# Mutational analysis of a nanobody against a CHRD domain-containing protein

The most distinctive feature of the site studied here was a phenylalanine on a β-strand of the target, a CHRD domain-containing protein from Bacillaceae. Its aromatic side chain lay among aliphatic, acidic and basic neighbours, so that a binder had to satisfy quite different chemistries within a small area. All structures and effects described below were computed with a predictive model; none was measured.

Target sequence: MYNDYFYIAELTGSQESPPVRTYADGTTLFHVSRKGNEIRYRLAANNIKNMTQAHIQVGRRNINGPVVAFLSSEGASLGEQETILEGFLTSADLTGPLKDKSISDLVDLMNAGKAYVNIHSKTYPNGEIRGKITQH

The binder was a nanobody, numbered sequentially along the chain rather than by an antibody scheme.

Starting binder sequence: EVQLVESGGGLVQPGGSLRLSCAASDYTSSIEYTGWYRQAPGKGREFVAAITRDGFINYADSVKGRFTISRDNSKNTVYLQMNSLRAEDTAVYYCAAVDIYYSARMYWGQGTQVTVSS

A model of the two together, with the target as the first chain:
């Protein structure tokens, strides 16, 4: 049986570990395809200066873990105000612990509360804003 | 900026029905996701139902078969028809929307109270 599932991450500095004091925030919307082999994403961020990377990473609350997918290419927007990133993920885009795994393996991590979106900047190279990915 | 206003809450007996409305203050075609959430006293906010811009719909298991989400684009309004209401459906119901083309924010309404009691 094929199902469409939607996931949202609300990104704030207070969710970083350790917490980051920042005015930046953001939201990422994920749509997992009916076949479970592709995820469409749309990411928006406010008040990120010099964004360097946007990732899906493994980690529960207060745990920092490895990157499993990239949501940005290097040299993304110089974002003085708002940054919009869109794209698709397939198994070929998975890395780190999910290298050579499937999109359903990523979805399993998301359903277990073990995946988060993290946005990095020059000021905060380990992450400026972060949010757990939850099903909706 | 999008503003959301919920309406349609009230007091109803078990087995009854209510229809909630979530009206956007501005006409916009850029809302990608509209969802209904609820929060009972002393509990966290939980997902109820959602509809995307493309018309895909999801429900929480606890409401499947009893609740129906729909959208009237001409009125810029999303509805939640709630049938066969139970005491455990008592909560403040909130609508939320994601509009990622105009802002990187999830917008929330003020909430409307639904009370199911005999």
């Amino acid at each position: 049986m094929y199902n469409d599932y939607f996931y949202i991450a609300e990104l704030t500095g207070s969710q970083e570990s350790p917490p980051v004091r920042t005015y930046a925030d953001g939201t990422t919307l994920f749509h997992v395809s009916r076949k479970g082999n592709e995820i469409r994403y749309r990411l928006a961020a406010n008040n990120i200066k010099n964004m360097t990377q946007a990732h899906i990473q493994v980690g529960r609350r207060n745990i920092n873990g490895p990157v499993v997918a990239f949501l940005s290419s290097e040299g993304a927007s110089l974002g003085e105000q708002e940054t919009i990133l869109e794209g698709f993920l397939t198994s070929a885009d998975l890395t780190g612990p999910l290298k050579d795994k499937s999109i359903s393996d990523l979805v399993d991590l998301m359903n277990a509360g073990k995946a988060y979106v993290n946005i990095h900047s020059k000021t905060y190279p380990n992450g400026e804003i972060r949010g757990k990915i939850t099903q909706h | 900026e999008v503003q959301l206003v919920e309406s349609g809450g009230g007091l109803v007996q078990p087995g009854g029905s209510l229809r909630l409305s979530c009206a956007a203050s501005d006409y916009t075609s850029s809302i990608e996701y509209t969802g209904w959430y609820r929060q009972a006293p002393g509990k966290g906010r939980e997902f109820v139902a959602a509809i995307t811009r493309d018309g895909f719909i999801n429900y929480a298991d606890s409401v499947k078969g009893r609740f129906t989400i729909s959208r009237d684009n001409s009125k810029n309004t999303v509805y939640l028809q709630m049938n066969s209401l139970r005491a455990e459906d008592t909560a403040v119901y909130y609508c939320a929307a994601v509009d990622i083309y105009y802002s990187a924010r999830m917008y929330w309404g003020q909430g409307t109270q639904v009370t199911v009691s005999s």

The phenylalanine was target Phe6. In the starting model, binder Thr52, Phe56 and Asn58 (all CDR2) packed against it. In CDR1, binder Glu32 formed a salt bridge with target Arg42, and Tyr33 lay against target Ile8, Leu29 and His136. Framework residues Tyr37 and Phe47 also met His136. From CDR3, Tyr101 hydrogen-bonded to target Arg42, Ala104 sat on Ala44 and Ala45, and Met106 lay against Glu10. This design was the first parent.

## 1. Y33K, N58Y and R105H

Three mutations were combined. In the parent, Tyr33 covered target Ile8, Leu29 and His136. Asn58 touched Phe6 and hydrogen-bonded to the backbone of His136, while Arg105 in CDR3 only grazed Asp25, Thr27 and Asn46. The mutant was predicted to bind worse, and the parent was kept. The model gave no reliable placement for the new side chains. Lys33 would have brought a positive charge to the nonpolar Ile8 and Leu29, a plausible contributor, but the three effects could not be separated.

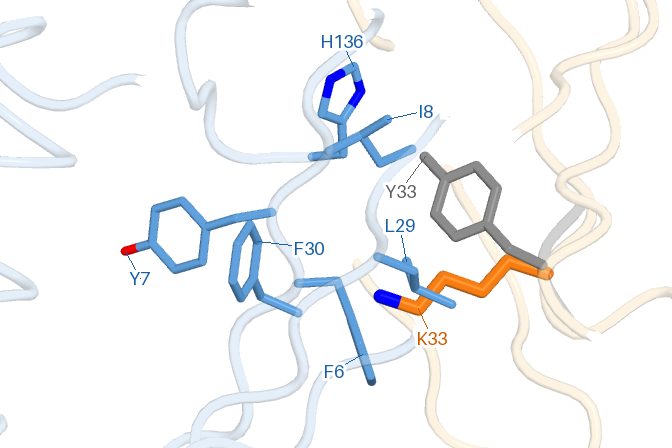
Y33K laid onto the earlier design's pose, with the old side chain in gray, the new one in orange and target residues in blue, including Phe6, Ile8, Leu29 and His136. Here and below, any dashes link polar atoms that lie close in one sampled model; a bond that most other predictions lack is treated as absent in the text.

## 2. N58L and Y101K

Here Asn58, with its contact to target Phe6 and its hydrogen bond to the His136 backbone, became leucine. Tyr101, which hydrogen-bonded to Arg42 and packed against Glu86, became lysine. Computed binding went down, so the parent stood. Where the new side chains would settle remained uncertain. Leucine cannot form the hydrogen bond that Asn58 made, which may have contributed, although Y101K was changed at the same time.

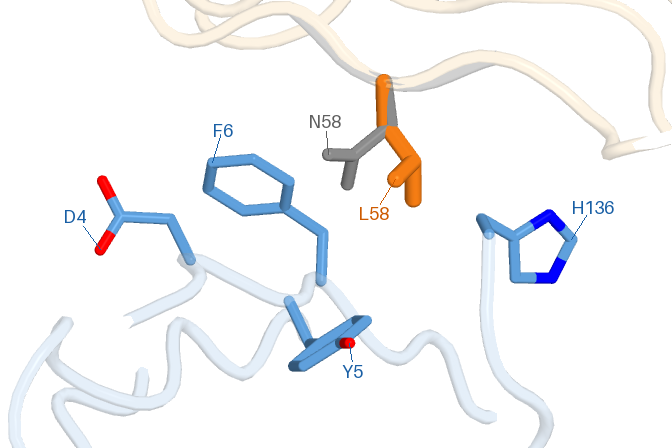
N58L laid onto the earlier design's pose, near target Asp4, Phe6 and His136.

## 3. F56S, N58K and Y101Q

This mutant altered Phe56, which packed against target Asp4, Phe6 and His31, together with Asn58 and Tyr101, whose contacts were those described above. The result was a predicted loss relative to the parent, which was retained. No dependable new contacts could be assigned. Serine is much smaller than phenylalanine and has no aromatic ring, so weaker cover over Phe6 is a reasonable inference, but not one this triple mutant could isolate.

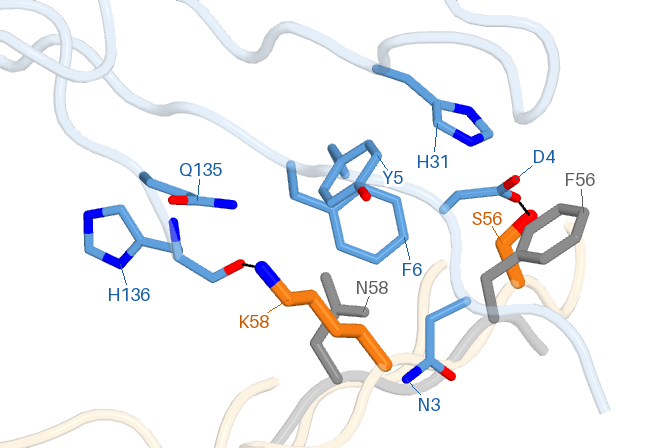
N58K and F56S, shown with target Asp4, Phe6, His31 and His136.

## 4. F56V, I100V and Y102L

Phe56 was replaced again, this time by valine. In CDR3, Ile100 lightly touched target Arg42, Ala44 and Ile84, and Tyr102 made slight contact with Glu82; these became valine and leucine. The mutant was predicted to bind worse, leaving the parent in place. Its modelled interface was too uncertain to read contact by contact. Valine keeps a nonpolar surface but loses the size and aromaticity of phenylalanine, which may have mattered within this combination.

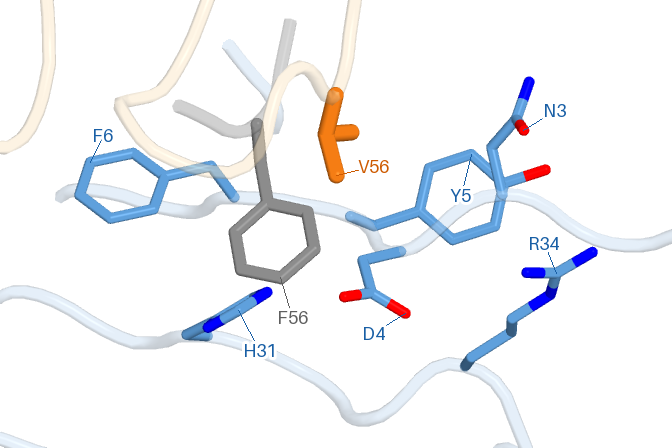
F56V, beside target Asp4, Phe6, His31 and Arg34.

## 5. D54E and R105Y

Asp54, in CDR2, came only marginally near target Arg40, and Arg105 grazed Asp25, Thr27 and Asn46. D54E preserved the negative charge, whereas R105Y exchanged a positive charge for a neutral aromatic ring. Computed binding fell, and neither mutation was carried forward. The new contacts could not be placed with confidence. Loss of positive charge near Asp25 is one possible explanation, but the pair left the responsible mutation unresolved.

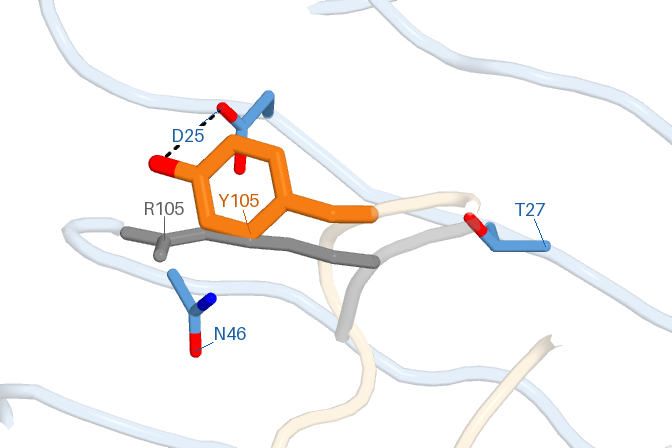
R105Y, with target Asp25, Thr27 and Asn46.

## 6. M106L

A single mutation was made near the end of CDR3, where Met106 packed against target Glu10. The outcome was a large predicted gain, and M106L was carried into the new parent. Leu106 touched both Ile8 and Glu10, and Val98 also reached Ile8. The Asn58 hydrogen bond moved from the backbone of His136 to that of Asp4, while Phe56 lost its contact with Phe6. Leucine's compact nonpolar side chain probably suited Ile8, though that one contact hardly accounts for the size of the gain.

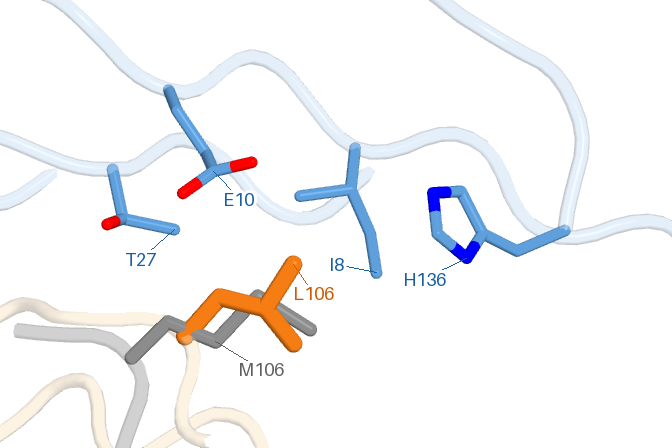
M106L, near target Ile8, Glu10, Thr27 and His136.

## 7. E32I, F56R and Y101W

In the new parent, Glu32 held its salt bridge with target Arg42, Phe56 lay against Asp4 and His31, and Tyr101 packed against Ile84 and Glu86 while hydrogen-bonding to Glu86. All three residues were replaced. The mutant was predicted to bind far worse, and the parent was unchanged. The model offered no trustworthy position for the replacements. Isoleucine carries no charge and could not maintain the salt bridge to Arg42, a likely cost, though its share of the loss is unknown.

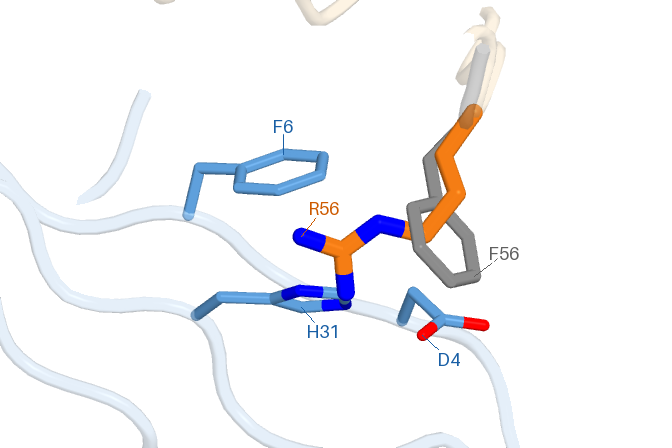
F56R laid onto the earlier design's pose, around target Asp4, Phe6 and His31.

## 8. T52I, R53K and I100L

Thr52 packed against target Phe6, Arg53 made no lasting contact with the target, and Ile100 lay against Arg42. With all three mutated, computed binding went up, and the whole set entered the parent. Ile52 touched Phe6 and His31, and Leu100 reached Thr27, Arg42 and Ala44; Lys53 remained without a lasting contact. Ala50 and Phe56 now met Phe6, and Asn58 packed against Asp4, whereas Tyr101 lost its contacts with Glu86. The larger nonpolar side chain at position 52 may have improved cover over Phe6, but the gain belonged to the set.

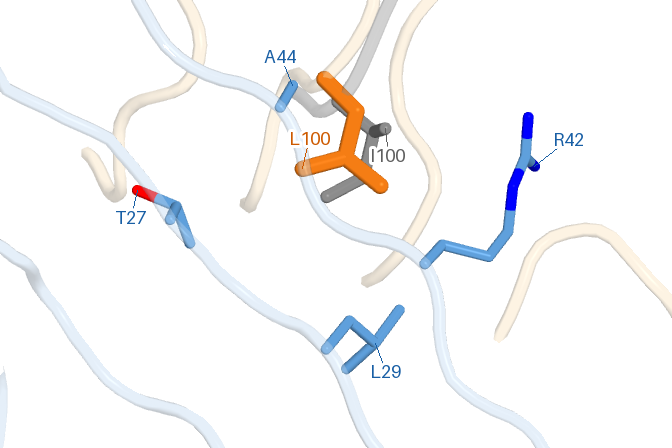
I100L, beside target Thr27, Leu29, Arg42 and Ala44.

## 9. Y33H and D54N

Tyr33 now packed against target Phe6, Ile8 and Leu29, and Asp54 formed a salt bridge with Arg40. Their replacement by histidine and asparagine brought a large predicted loss, so both mutations were dropped. The resulting contacts could not be established. Asparagine is neutral and cannot form a salt bridge with Arg40, which probably contributed, but Y33H may also have done so.

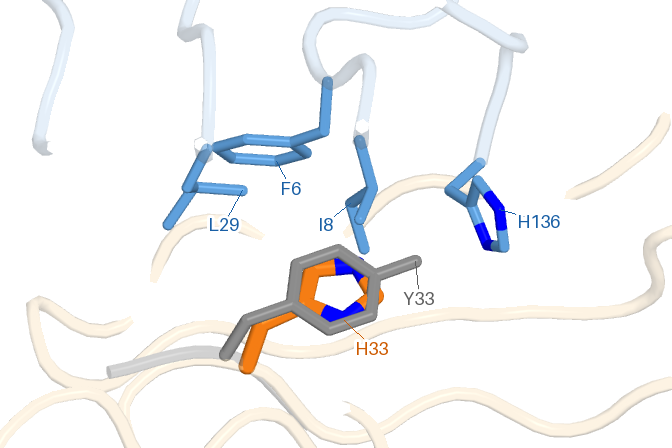
Y33H, with target Phe6, Ile8, Leu29 and His136.

## 10. Y33F and A104I

Y33F removed only the hydroxyl group from the ring facing Phe6, Ile8 and Leu29. In CDR3, Ala104 packed against target Ala44 and Ala45, and its backbone hydrogen-bonded to Thr27, including to that residue's own backbone; A104I enlarged its side chain. The double mutant was predicted to bind far worse than the parent, which stayed in use. No firm arrangement emerged for either replacement. Isoleucine's extra bulk beside the strand was a plausible source of trouble, but this pairing did not isolate it.

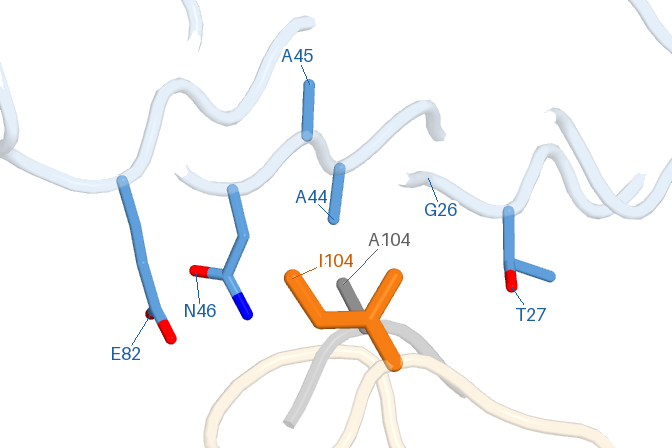
A104I in combination with Y33F, near target Gly26, Thr27, Ala44, Ala45 and Asn46.

## 11. N58I

This mutation was tested alone. Asn58 packed against target Asp4 and Phe6, and its side chain hydrogen-bonded to the Asp4 backbone. Computed binding went down sharply, and asparagine was retained. The contacts of Ile58 could not be resolved. Isoleucine offers nonpolar surface but cannot form a side-chain hydrogen bond, so the lost polar interaction is the simplest inference.

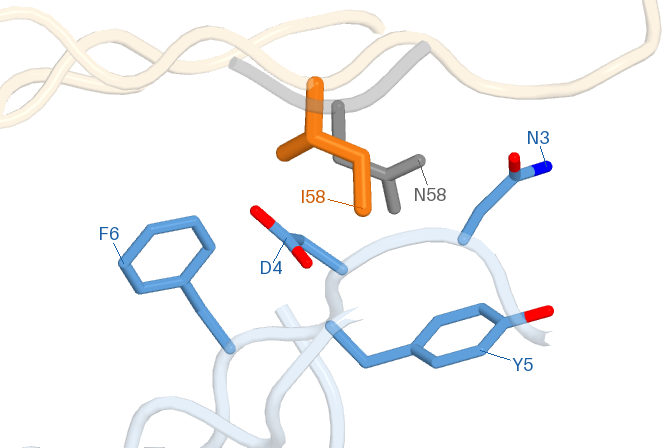
N58I, around target Asn3, Asp4, Tyr5 and Phe6.

## 12. Y33F, F56G and A104P

Three contact positions were changed together: Tyr33 over target Phe6, Ile8 and Leu29; Phe56 against Phe6 and His31; and Ala104 beside Ala44, Ala45 and Thr27. A large predicted loss followed, and the parent was kept. Phe33 retained the tyrosine's contacts and added His136. Gly56 only brushed Asp4 and Phe6, while Pro104 packed against Ala44 and Asn46 and kept one backbone hydrogen bond to Thr27. The Arg105 backbone gained a bond to Thr27, but hydrogen bonds from Lys64 to Asn3 and from the Ser103 backbone to Asn46 disappeared. Glycine's lack of a side chain probably cost packing at position 56, although the other mutations clouded the comparison.

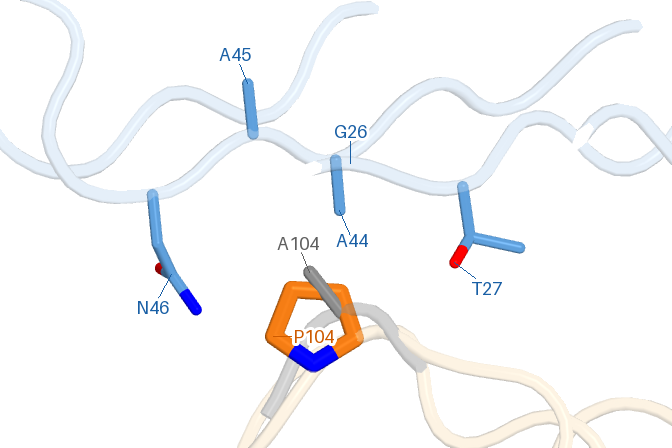
A104P, with target Gly26, Thr27, Ala44, Ala45 and Asn46.

## 13. Y33D and F56Y

Tyr33 and Phe56 were mutated again, from the same parental contacts. Aspartate put a negative charge where an aromatic ring had been, whereas tyrosine kept a ring and added a hydroxyl group. The mutant was predicted to bind far worse, and neither mutation was adopted. Its contacts remained undefined in the model. A charged Asp33 would be poorly matched to Phe6, Ile8 and Leu29, a likely but unisolated cause.

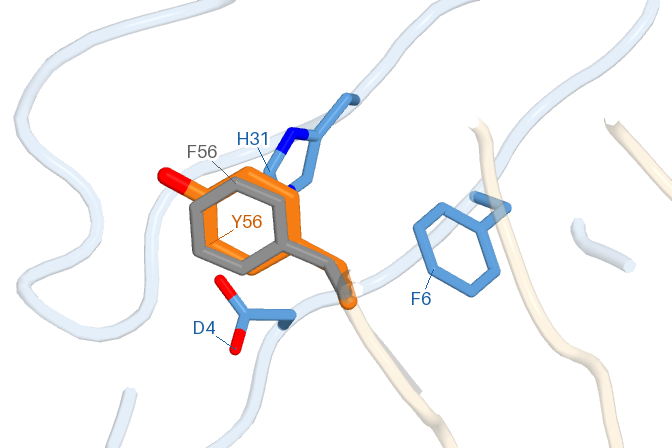
F56Y laid onto the earlier design's pose, near target Asp4, Phe6 and His31.

## 14. A104I

Ala104 was now mutated alone, from its position against target Ala44 and Ala45 with backbone hydrogen bonds to Thr27. The result was a large predicted loss, and alanine was kept. Ile104 touched more of the target, namely Gly26, Ala44, Ala45, Asn46 and Glu82, yet its backbone-to-backbone bond with Thr27 was gone. Tyr37 no longer packed against His136, and the Ser103 backbone lost its bond to Asn46. The larger side chain probably disturbed this close fit, so the additional packing did not compensate.

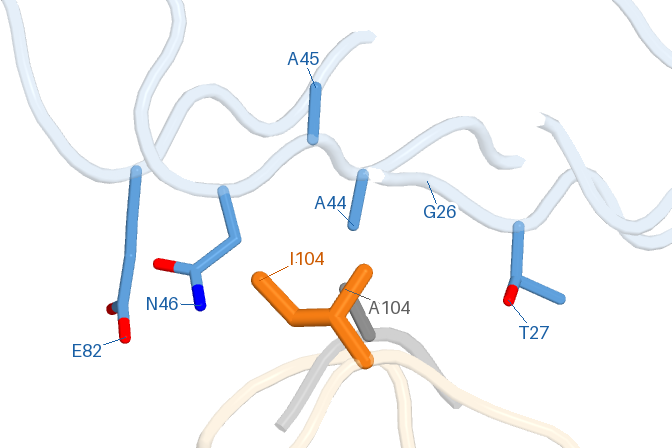
A104I as a single mutation, beside target Gly26, Thr27, Ala44, Ala45, Asn46 and Glu82.

## 15. Y33F and D54E

Tyr33 packed against target Phe6, Ile8 and Leu29, while Asp54 formed a salt bridge with Arg40. The pair removed the hydroxyl group at position 33 and lengthened the acidic side chain at position 54. Computed binding rose, and both mutations passed into the parent. Phe33 preserved the earlier contacts and added His136, and Glu54 formed salt bridges with both Arg40 and Arg42. The second salt bridge offers a reasonable explanation, but the contribution of each mutation was not separated.

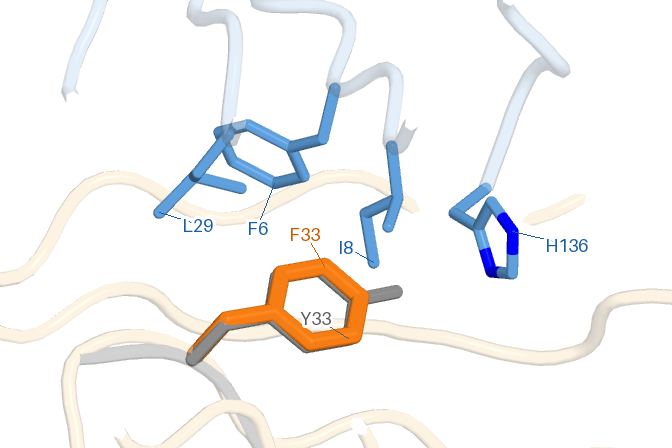
Y33F, near target Phe6, Ile8, Leu29 and His136.

## 16. E54Q and Y101F

E54Q neutralised the residue that bridged target Arg40 and Arg42, and Y101F removed the hydroxyl group from a ring packed against Ile84. This mutant was predicted to bind far worse, so the parent was retained. Gln54 made no lasting contact, and Phe101 only skimmed Glu82 and Ile84. Ala104 gained contact with Gly26, and the Arg105 backbone bonded to Thr27, but Asn58 lost its bond to the Asp4 backbone and Ser103 its backbone bond to Asn46. Loss of the negative charge probably weakened the hold on the two arginines, although Y101F could also have contributed.

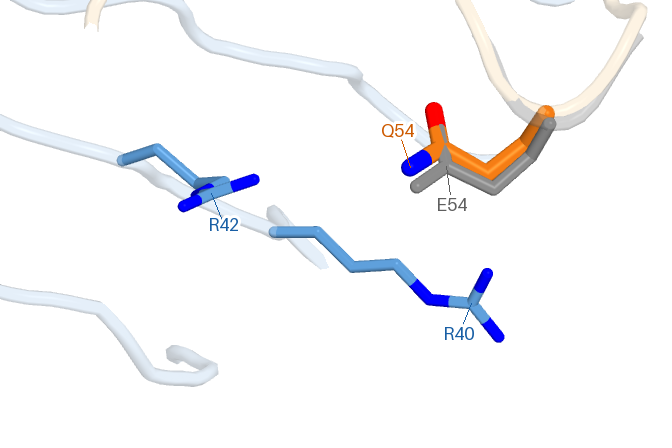
E54Q, facing target Arg40 and Arg42.

## 17. F56R

Phe56 packed against target Asp4, Phe6 and His31 and was replaced alone. A large predicted loss resulted, and phenylalanine stayed. Arg56 formed a salt bridge with Asp4 but lost Phe6 and His31 and came close to the like-charged Arg34. Phe33 lost Leu29, Glu54 lost its salt bridge with Arg42, and the Asn58 hydrogen bond moved from the Asp4 backbone to that of His136; Val98 gained contact with Leu29. The new charge pair apparently did not repay the lost aromatic packing.

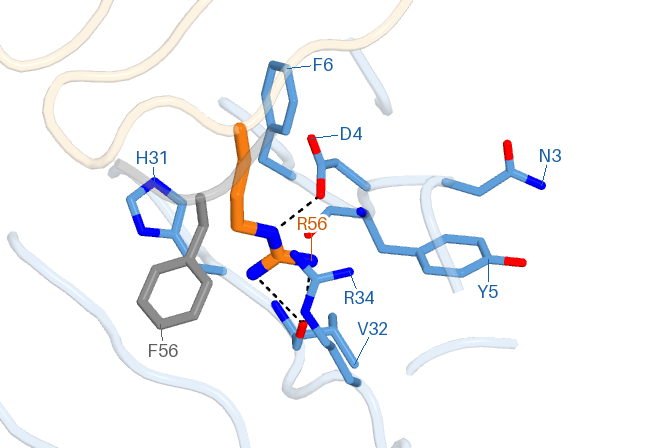
F56R, around target Asp4, Phe6, His31 and Arg34.

## 18. N58K

The last mutation replaced Asn58, which packed against target Asp4 and Phe6 and hydrogen-bonded to the Asp4 backbone. Computed binding dropped by a large margin, and the parent remained unchanged. Lys58 still touched Phe6 and hydrogen-bonded to the His136 backbone, but its contacts with Asp4 were lost. The longer side chain probably fitted this spot less well than asparagine, even though it could still hydrogen-bond.

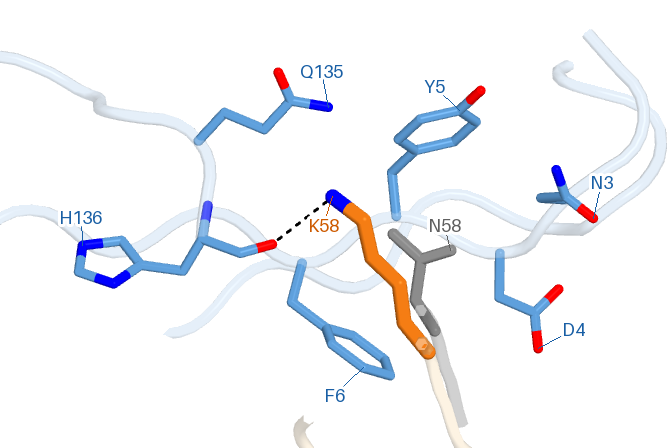
N58K, with target Asn3, Asp4, Phe6 and His136.

## The final design and what the target favors

The best design overall was the parent established by Y33F and D54E. It also carried M106L, T52I, R53K and I100L, and was predicted to bind far better than the starting nanobody.

Final binder sequence: EVQLVESGGGLVQPGGSLRLSCAASDYTSSIEFTGWYRQAPGKGREFVAAIIKEGFINYADSVKGRFTISRDNSKNTVYLQMNSLRAEDTAVYYCAAVDLYYSARLYWGQGTQVTVSS

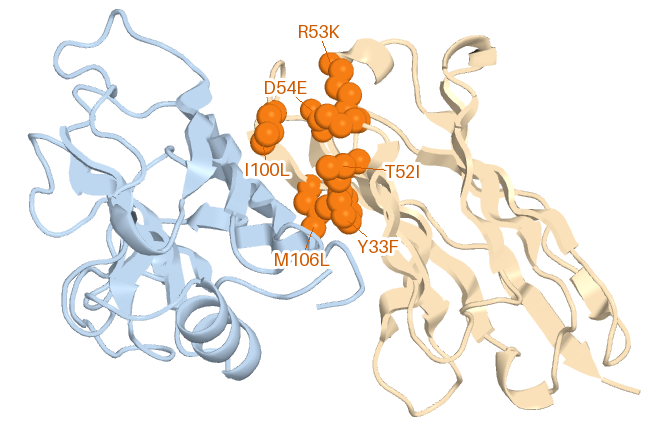
The whole final complex, with the target in pale blue, the binder in pale orange and the side chains that differ from the start as orange spheres.

The predictions favor a nonpolar, partly aromatic surface over target Phe6, Ile8 and Leu29. Position 33 appears to want an aromatic ring without charge: phenylalanine was accepted in the final design, while lysine, histidine and aspartate appeared only in losing combinations. Phenylalanine is favored at position 56. Arginine failed there alone, and serine, valine, glycine and tyrosine failed in company. Isoleucine at 52 and leucine at 100 belong to a favorable set, but their separate values are unknown. Leucine at 106 has the clearest support, having been tested alone.

Around this surface, polarity and charge need to be placed precisely. Asparagine is favored at 58, where isoleucine and lysine each caused large predicted losses alone; a hydrogen bond by itself was not enough. An acidic residue at 54 suits target Arg40 and Arg42, with glutamate in the best design, whereas the neutral asparagine and glutamine appeared in losing pairs. Glu32 also pairs with Arg42, and Arg105 with Asp25, so keeping those charges is sensible, though neither position was tested alone.

Ala104 should stay small, because isoleucine alone was strongly disfavored despite its added contacts. Tyr101 is best kept provisionally, since every replacement was tested in company. Overall, the predictions advise against charge within the nonpolar patch, bulk at position 104, and trading the ring at 56 for a new salt bridge.